# Fitting a nanobody to the RCK domain of RB4869

A surface built from strands and loops poses a mixed chemical problem. Its oily side chains reward being covered, while its polar side chains and exposed backbone need new hydrogen bond partners wherever a binder displaces water. Such a site, on the RCK C-terminal domain of the uncharacterized transporter RB4869 from Rhodopirellula baltica, was the target for a 120-residue nanobody. Every structure and outcome described here was computed, and nothing was measured.

Target sequence: LQDTAEPVVDADRERRYVVVTSPEIYGRTLKELRLRSKYGVTIVRVQRHDVEFVPSARTRIEFGDGLVAVGEPDALAKIANAVGH

Starting nanobody: QVQLVESGGGLVQAGGSLRLSCAASGFTFNTALMGWYRQAPGKQRELVAAISSGGIIGYADFVEGRFTISRGNAKNTVYLQMNSLSVEDTAVYYCATLLYISPTRGRYYWGQGTQVTVSS

The predicted pose of the binder on its target:
């Protein structure tokens, strides 16, 4: 008898910090941006000035925000380019 | 050591102008987001203007075209030209930068601030 169980590939979602500078991004809420539905990326924390907080769908993203994003590496790369550098 | 040193604040009459400067050292200025924030007594610190390394600029709505941010990369200096000042612009103005400390974390660094006082 042969054990043929395929090993589970642990496709860890990555975490990446990105800074908001794109005019296509700032001024909009997370709901308006639809990052989860479009890219499968979730913003789990916003750093604004000296504070960090967990955003909601109604959180408006501002120029200069630091975003902690979670998603697959390819999706995170696309978001990093779209959000700014 | 990250160092940001503001200058150019002072007392000015309403309708007047001031130019703020922020001299930066201790980090790679050309790749950094630079910004001006302000804080009036009893209020939260708020963004005034910021400029990316690529020259993309964001202004707070209250600026209403009266202020201009710019950067002189050769001098490691960021500027804020402030025109048509009103009493509501009275605050301590801070230079700031947001730097990556790892691929997953950033950190804000702040200057000591320069006082701007607008009299009526």
């Amino acid at each position: 008898l042969q054990d043929t169980a395929e090993p589970v590939v642990d496709a860890d979602r990555e975490r990446r910090y990105v800074v908001v500078t794109s005019p296509e991004i700032y001024g909009r809420t997370l709901k308006e941006l639809r990052l989860r539905s479009k890219y499968g990326v979730t913003i789990v924390r916003v750093q604004r000035h000296d504070v960090e907080f967990v955003p909601s769908a109604r959180t408006r993203i501002e120029f200069g925000d630091g975003l902690v994003a979670v998603g697959e590496p390819d999706a995170l790369a696309k978001i990093a380019n779209a959000v700014g550098h | 050591q990250v160092q940001l040193v503001e200058s150019g604040g002072g007392l000015v009459q309403a309708g007047g102008s001031l130019r703020l400067s922020c001299a930066a050292s201790g980090f790679t200025f050309n790749t950094a987001l630079m910004g001006w924030y302000r804080q009036a007594p009893g209020k939260q610190r708020e963004l005034v203007a910021a400029i990316s390394s690529g020259g993309i600029i964001g202004y707070a709505d209250f600026v209403e075209g009266r202020f201009t941010i710019s950067r002189g990369n050769a001098k490691n200096t960021v500027y804020l030209q402030m025109n048509s000042l009103s009493v509501e612009d009275t605050a301590v103005y801070y230079c700031a930068t947001l730097l990556y400390i790892s691929p997953t974390r950033g950190r804000y660094y702040w200057g000591q601030g320069t006082q701007v006082t607008v009299s009526s």

Residues are numbered sequentially along each chain, without an antibody numbering scheme. Each step made substitutions in the parent sequence, meaning the best design up to that point.

1. With I to T at position 56, the nanobody was predicted to bind about as strongly as before. Both side chains only grazed target T21, P23 and F63 from the CDR2 loop, so the more polar threonine probably had little packing to lose. The parent sequence stayed.

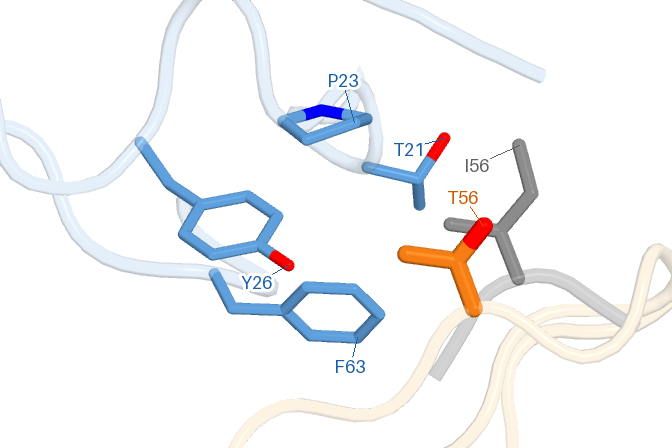
I to T at position 56 near target T21, P23, Y26 and F63, with the old side chain gray, the new one orange and target residues blue. Dashes in these pictures mark polar contacts in a single prediction; only those that persist from model to model count as bonds in the text.

2. Against the parent sequence, G to Q at position 106 lost heavily on predicted affinity and was dropped. This CDR3 glycine had hydrogen bonded through its backbone to target Q47, and the variant could not be placed reliably. Glycine fits tight spaces and unusual backbone angles, and either could have mattered.

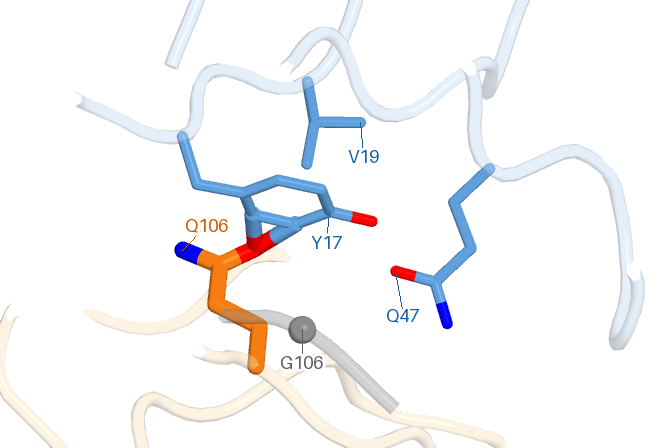
G to Q at position 106, with target Y17, V19 and Q47.

3. G to Y at position 58 came out stronger than the parent sequence in predicted binding. Glycine had scarcely reached target Y26 and F63, whereas tyrosine lay against both, plausibly burying exposed aromatic surface. The substitution was carried forward.

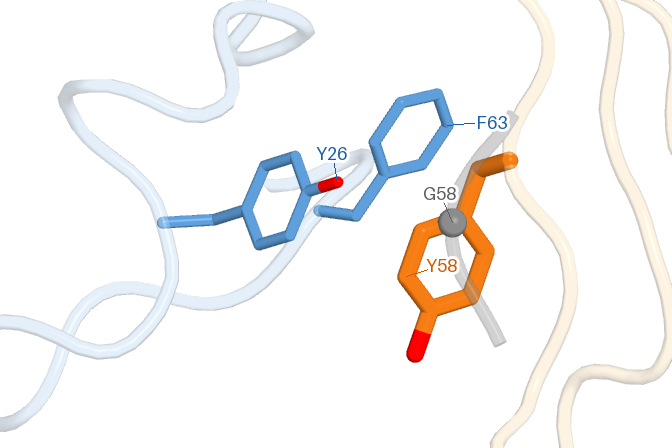
G to Y at position 58, with target Y26 and F63.

4. The affinity predicted for A to I at position 50, S to W at position 53 and R to Y at position 105 trailed far behind that of the parent sequence. Position 50 still met target F63, while the new aromatics only brushed the target. Binder I56 gained contact with target F63, and binder S52 lost target T21. No single cause could be identified, and all three were discarded.

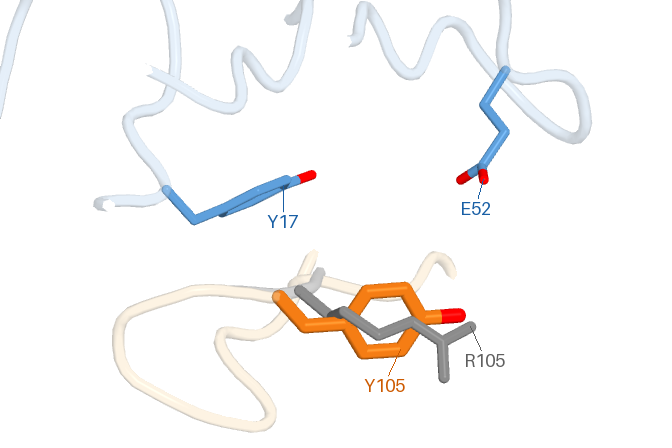
R to Y at position 105, with target Y17 and E52.

5. What A to V at position 50 did to modelled binding was reduce it sharply, so alanine stayed. Both residues sat against target F63, and binder W110 even gained contact with target H49. The contacts did not explain the loss, but a space too tight for branched side chains would fit both this valine and the earlier isoleucine.

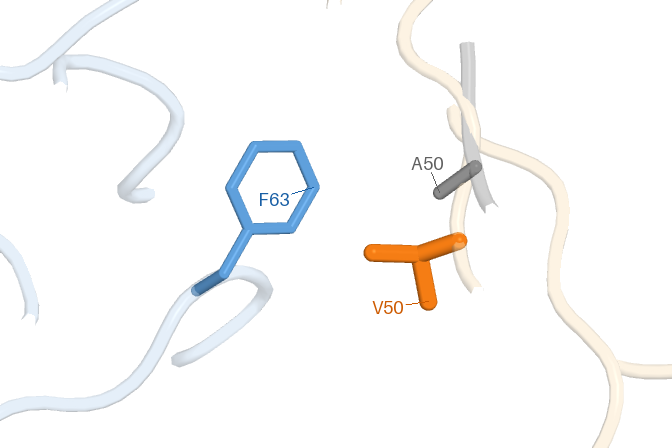
A to V at position 50, with target F63.

6. When T to I at position 31 was introduced, the computed verdict for binding was essentially no change. Neither residue held a steady target contact, and a new one between binder L33 and target T21 brought no evident benefit. Threonine stayed.

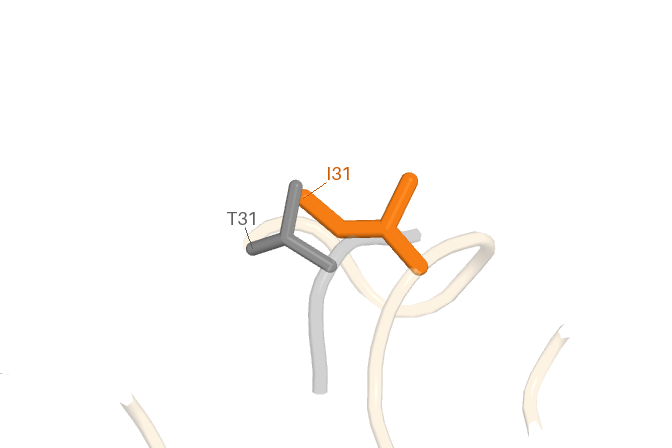
T to I at position 31, with no target residue close enough to draw.

7. With T to D at position 104, the nanobody was expected to bind about as strongly as the parent sequence. Aspartate kept the contact with target R15 and added a salt bridge, whose attraction may have been offset by the cost of stripping water from the charges. It was not kept.

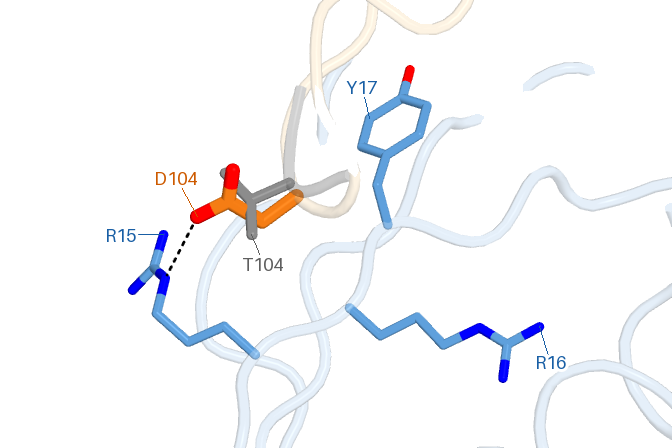
T to D at position 104, with target R15, R16 and Y17.

8. The variant combining S to Y at position 52, L to S at position 98 and Y to W at position 100 lost badly to the parent sequence on predicted affinity. Binder S52 had touched target T21 and hydrogen bonded to the target H85 backbone, whereas tyrosine simply leaned on H85. Position 98 gave up its packing against target V19, while position 100 stayed on target Y17. Either loss could have contributed, and the set was dropped.

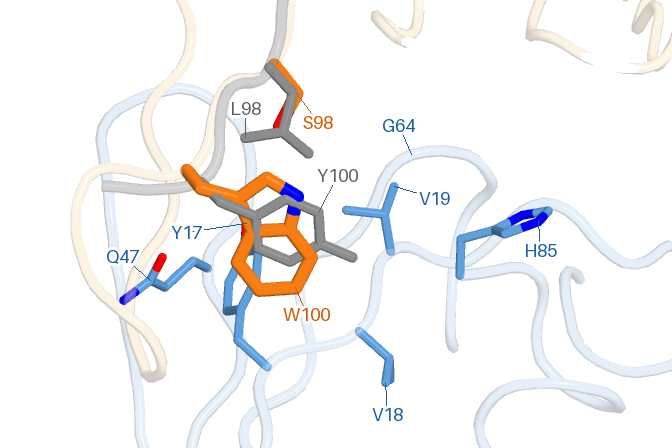
Y to W at position 100 and L to S at position 98, with target residues including Y17 and V19.

9. R to K at position 105 was roughly equivalent to the parent sequence in modelled binding. Arginine had skimmed target Y17 and E52, and lysine skimmed only Y17. Keeping the charge at so peripheral a position apparently changed little, and arginine stayed.

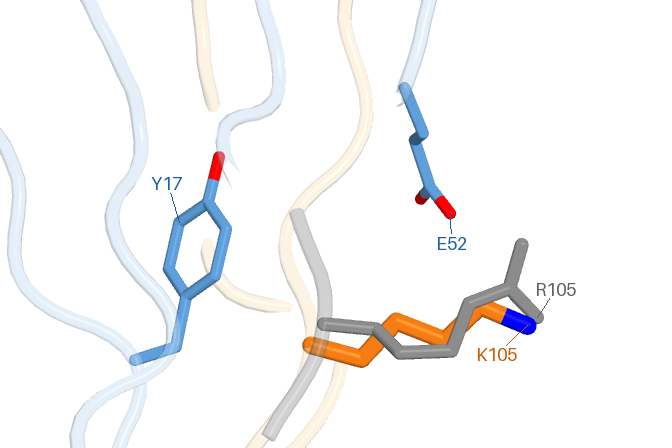
R to K at position 105, with target Y17 and E52.

10. The affinity computed for G to F at position 106 fell far short of that of the parent sequence. Where glycine had bonded to target Q47, phenylalanine left no dependable binding arrangement and was rejected. An oily side chain had now fared like a polar one, pointing to size or backbone shape.

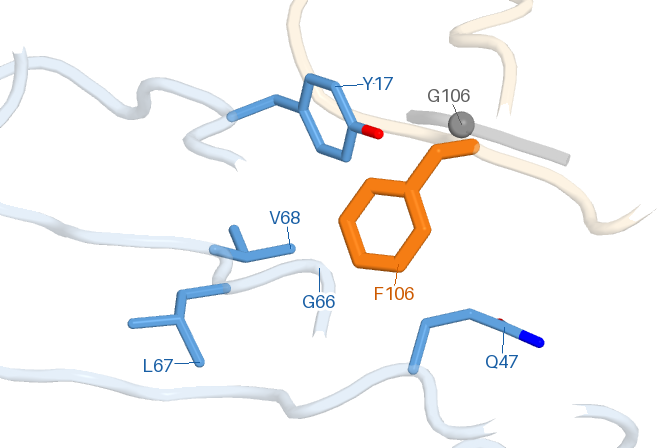
G to F at position 106, with target Y17, Q47, G66, L67 and V68.

11. Together, P to G at position 103, R to E at position 105 and R to A at position 107 reduced predicted binding and were set aside. The backbone hydrogen bond from position 103 to target Y17 survived, the other two positions remained marginal, and binder Y108 and W110 gained packing. A floppier CDR3 was one possible cause, but the contacts offered no clear answer.

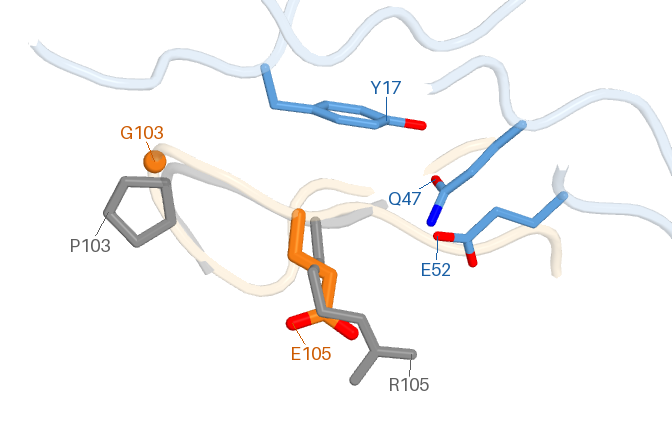
P to G at position 103 and R to E at position 105, with target Y17, Q47 and E52.

12. When L to S at position 98 was introduced alone, the predicted verdict for binding was impairment. Serine exchanged leucine's contact with target V19 for a hydrogen bond to target Y17. Covering the oily valine appeared to be worth more than that bond, and leucine stayed.

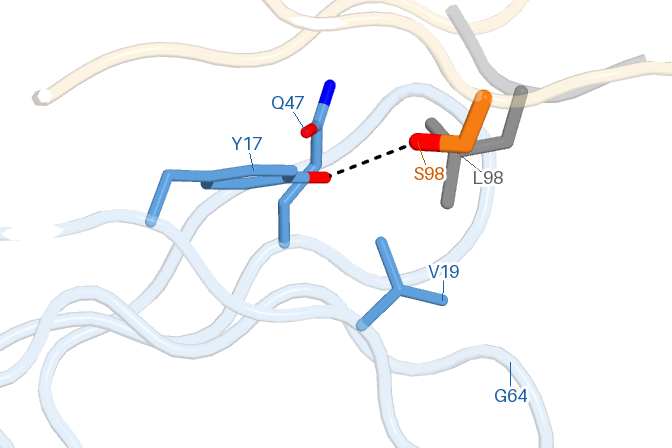
L to S at position 98, with target Y17, V19, Q47 and G64.

13. With T to I at position 28, L to F at position 33 and R to E at position 105, the nanobody was predicted to bind more strongly. Binder L33 had rested on target F63, and phenylalanine extended that contact to target T21 and G64. Binder Y100 gained a hydrogen bond to the target V19 backbone, and binder Y108 settled against target Q47 and R48, though binder W110 lost its bond to target D50. With position 28 off the interface and 105 at its fringe, the new ring was the likeliest contributor, but it was not tested alone. All three were carried forward.

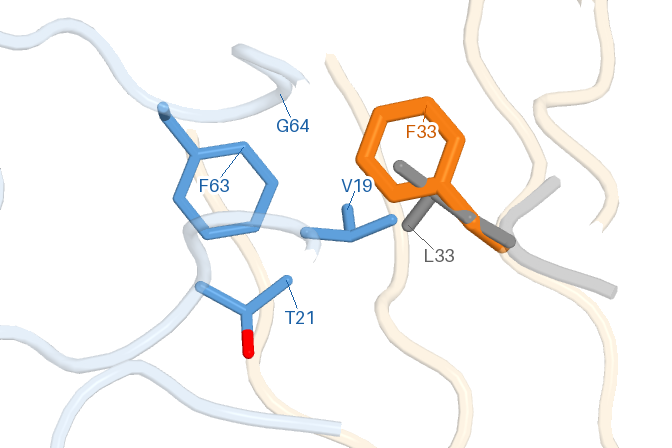
L to F at position 33, with target V19, T21, F63 and G64.

14. Against the new parent sequence, F to L at position 33, S to R at position 52 and P to N at position 103 lost on modelled affinity. Leucine retreated to target F63 alone. Arginine traded target T21, which binder I56 picked up, for a bond to the target H85 backbone, and asparagine preserved the backbone bond to target Y17. The result fitted a useful ring at 33 without proving it, and none was kept.

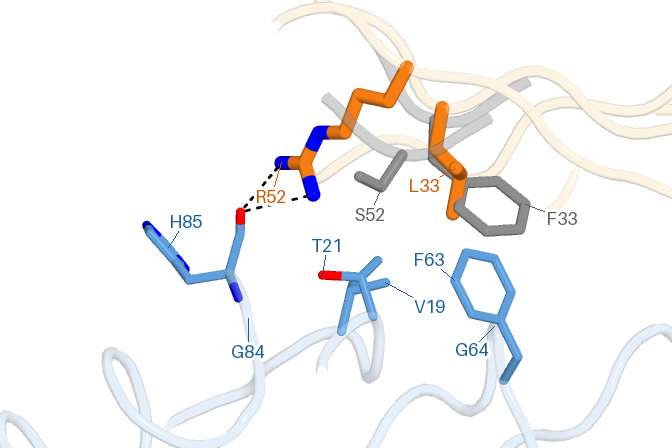
F to L at position 33 and S to R at position 52, with target residues including T21, F63, G64 and H85.

15. G to M at position 106 was far weaker than the parent sequence in predicted binding and was dropped. The arrangement in which glycine bonded to target Q47 gave way to an uncertain placement, suggesting that even a flexible side chain could not be accommodated.

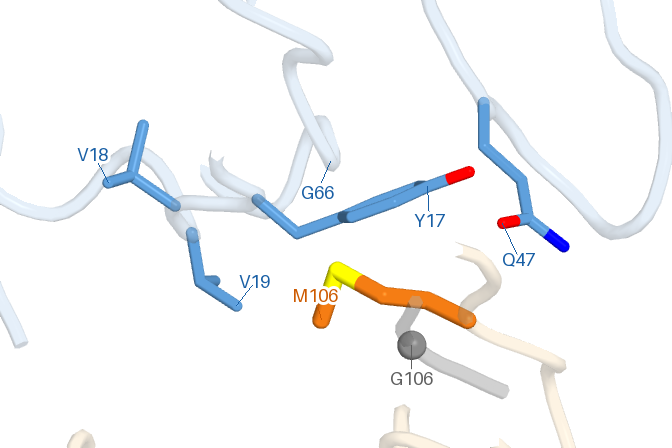
G to M at position 106, with target Y17, V18, V19, Q47 and G66.

16. The affinity expected from S to L at position 53, G to H at position 54 and Y to T at position 108 trailed that of the parent sequence. Leucine lost serine's hydrogen bonds to target H85, although histidine now lay against that residue. Binder Y108 had covered target Q47, R48 and H49 and bonded to the backbone of target H49 and G64, whereas threonine hardly reached H49. Binder L47 and W110 also lost packing, though W110 regained its bond to target D50. The missing tyrosine was a plausible but unproven cause, and the set was discarded.

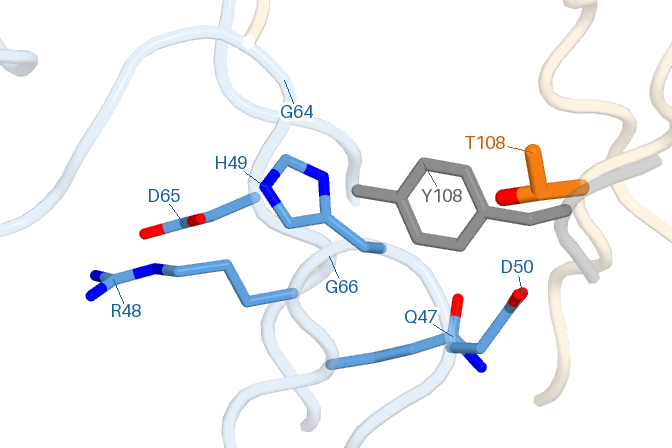
Y to T at position 108, with target residues including Q47, R48, H49 and G64.

17. What S to Y at position 53, Y to M at position 58 and G to S at position 106 did to computed binding was reduce it greatly. The original residues had engaged target H85, Y26, F63 and Q47, but the variant yielded no trustworthy complex and was rejected. This resembled the other replacements of binder G106, though the accompanying substitutions could have shared the blame.

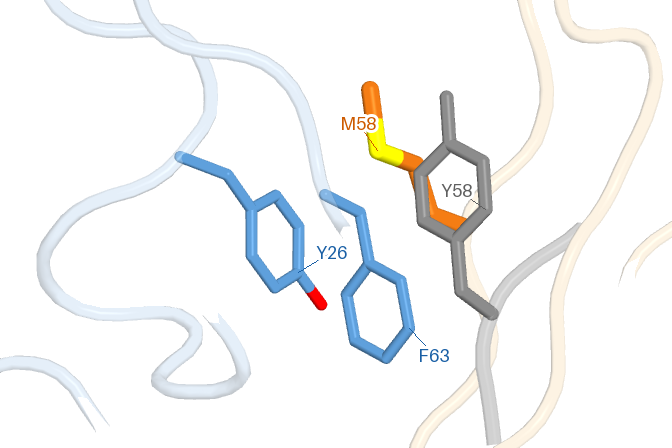
Y to M at position 58, with target Y26 and F63.

18. When F to S at position 29 was introduced, the predicted verdict for binding was a large improvement. Neither residue made a lasting target contact, yet binder A32 and F33 both gained packing against target V19. Removing the bulky ring may have let CDR1 settle differently against the target. The substitution was carried forward.

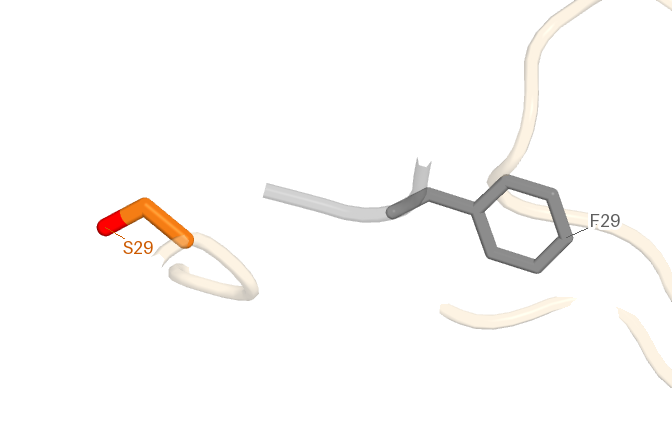
F to S at position 29, with the old binder laid onto the new pose and no target residue close enough to draw.

19. With P to E at position 103, the nanobody was predicted to bind about as strongly as the parent sequence. The hydrogen bond to target Y17 ran from backbone to backbone and persisted, probably explaining why glutamate was tolerated. Proline stayed.

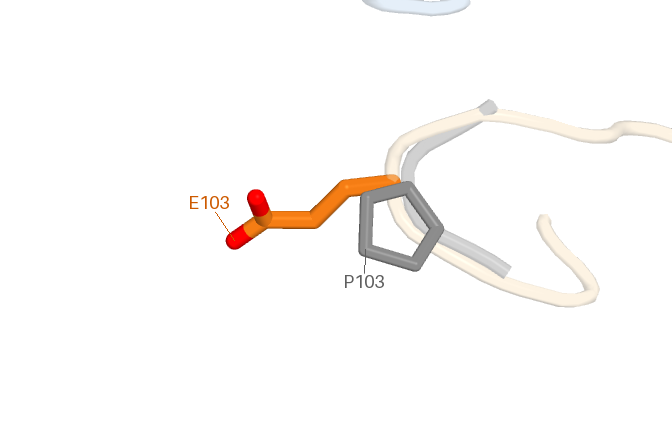
P to E at position 103, with no target residue close enough to draw.

The best design came from step 18 and carried T to I at position 28, F to S at position 29, L to F at position 33, G to Y at position 58 and R to E at position 105. It was predicted to bind far better than the starting nanobody, with a confidently modelled interface.

Final nanobody: QVQLVESGGGLVQAGGSLRLSCAASGFISNTAFMGWYRQAPGKQRELVAAISSGGIIYYADFVEGRFTISRGNAKNTVYLQMNSLSVEDTAVYYCATLLYISPTEGRYYWGQGTQVTVSS

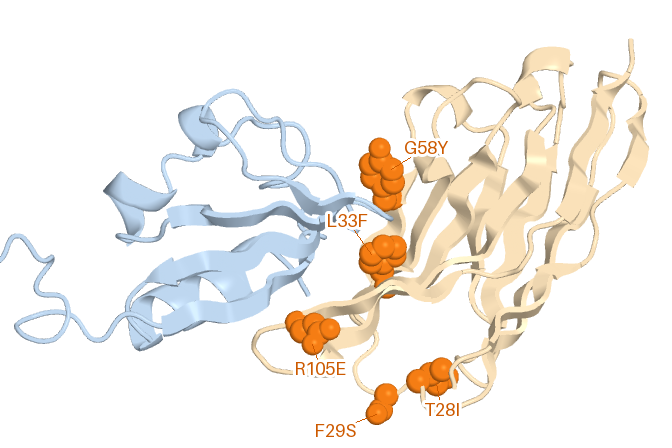
The final complex, with the target pale blue, the binder pale orange and side chains that differ from the start as orange spheres.

The predictions favored a binder that covered this target's hydrophobic surface closely: tyrosine at 58 over target Y26 and F63, leucine at 98 on target V19, and probably phenylalanine at 33 across target V19, F63 and G64. Tyrosines at 100 and 108 combined packing with hydrogen bonds to the target backbone, around Y17 and V19 and around Q47 to H49 respectively, although neither was varied alone. Away from the contact surface, serine was favored over phenylalanine at 29.

They also favored keeping alanine at 50 beside target F63 and glycine at 106 beside target Q47. The changes to avoid were branching at 50, an added side chain at 106 and a small polar residue at 98. Single substitutions at 31, 56, 103, 104 and 105 made little predicted difference, even when one added a salt bridge.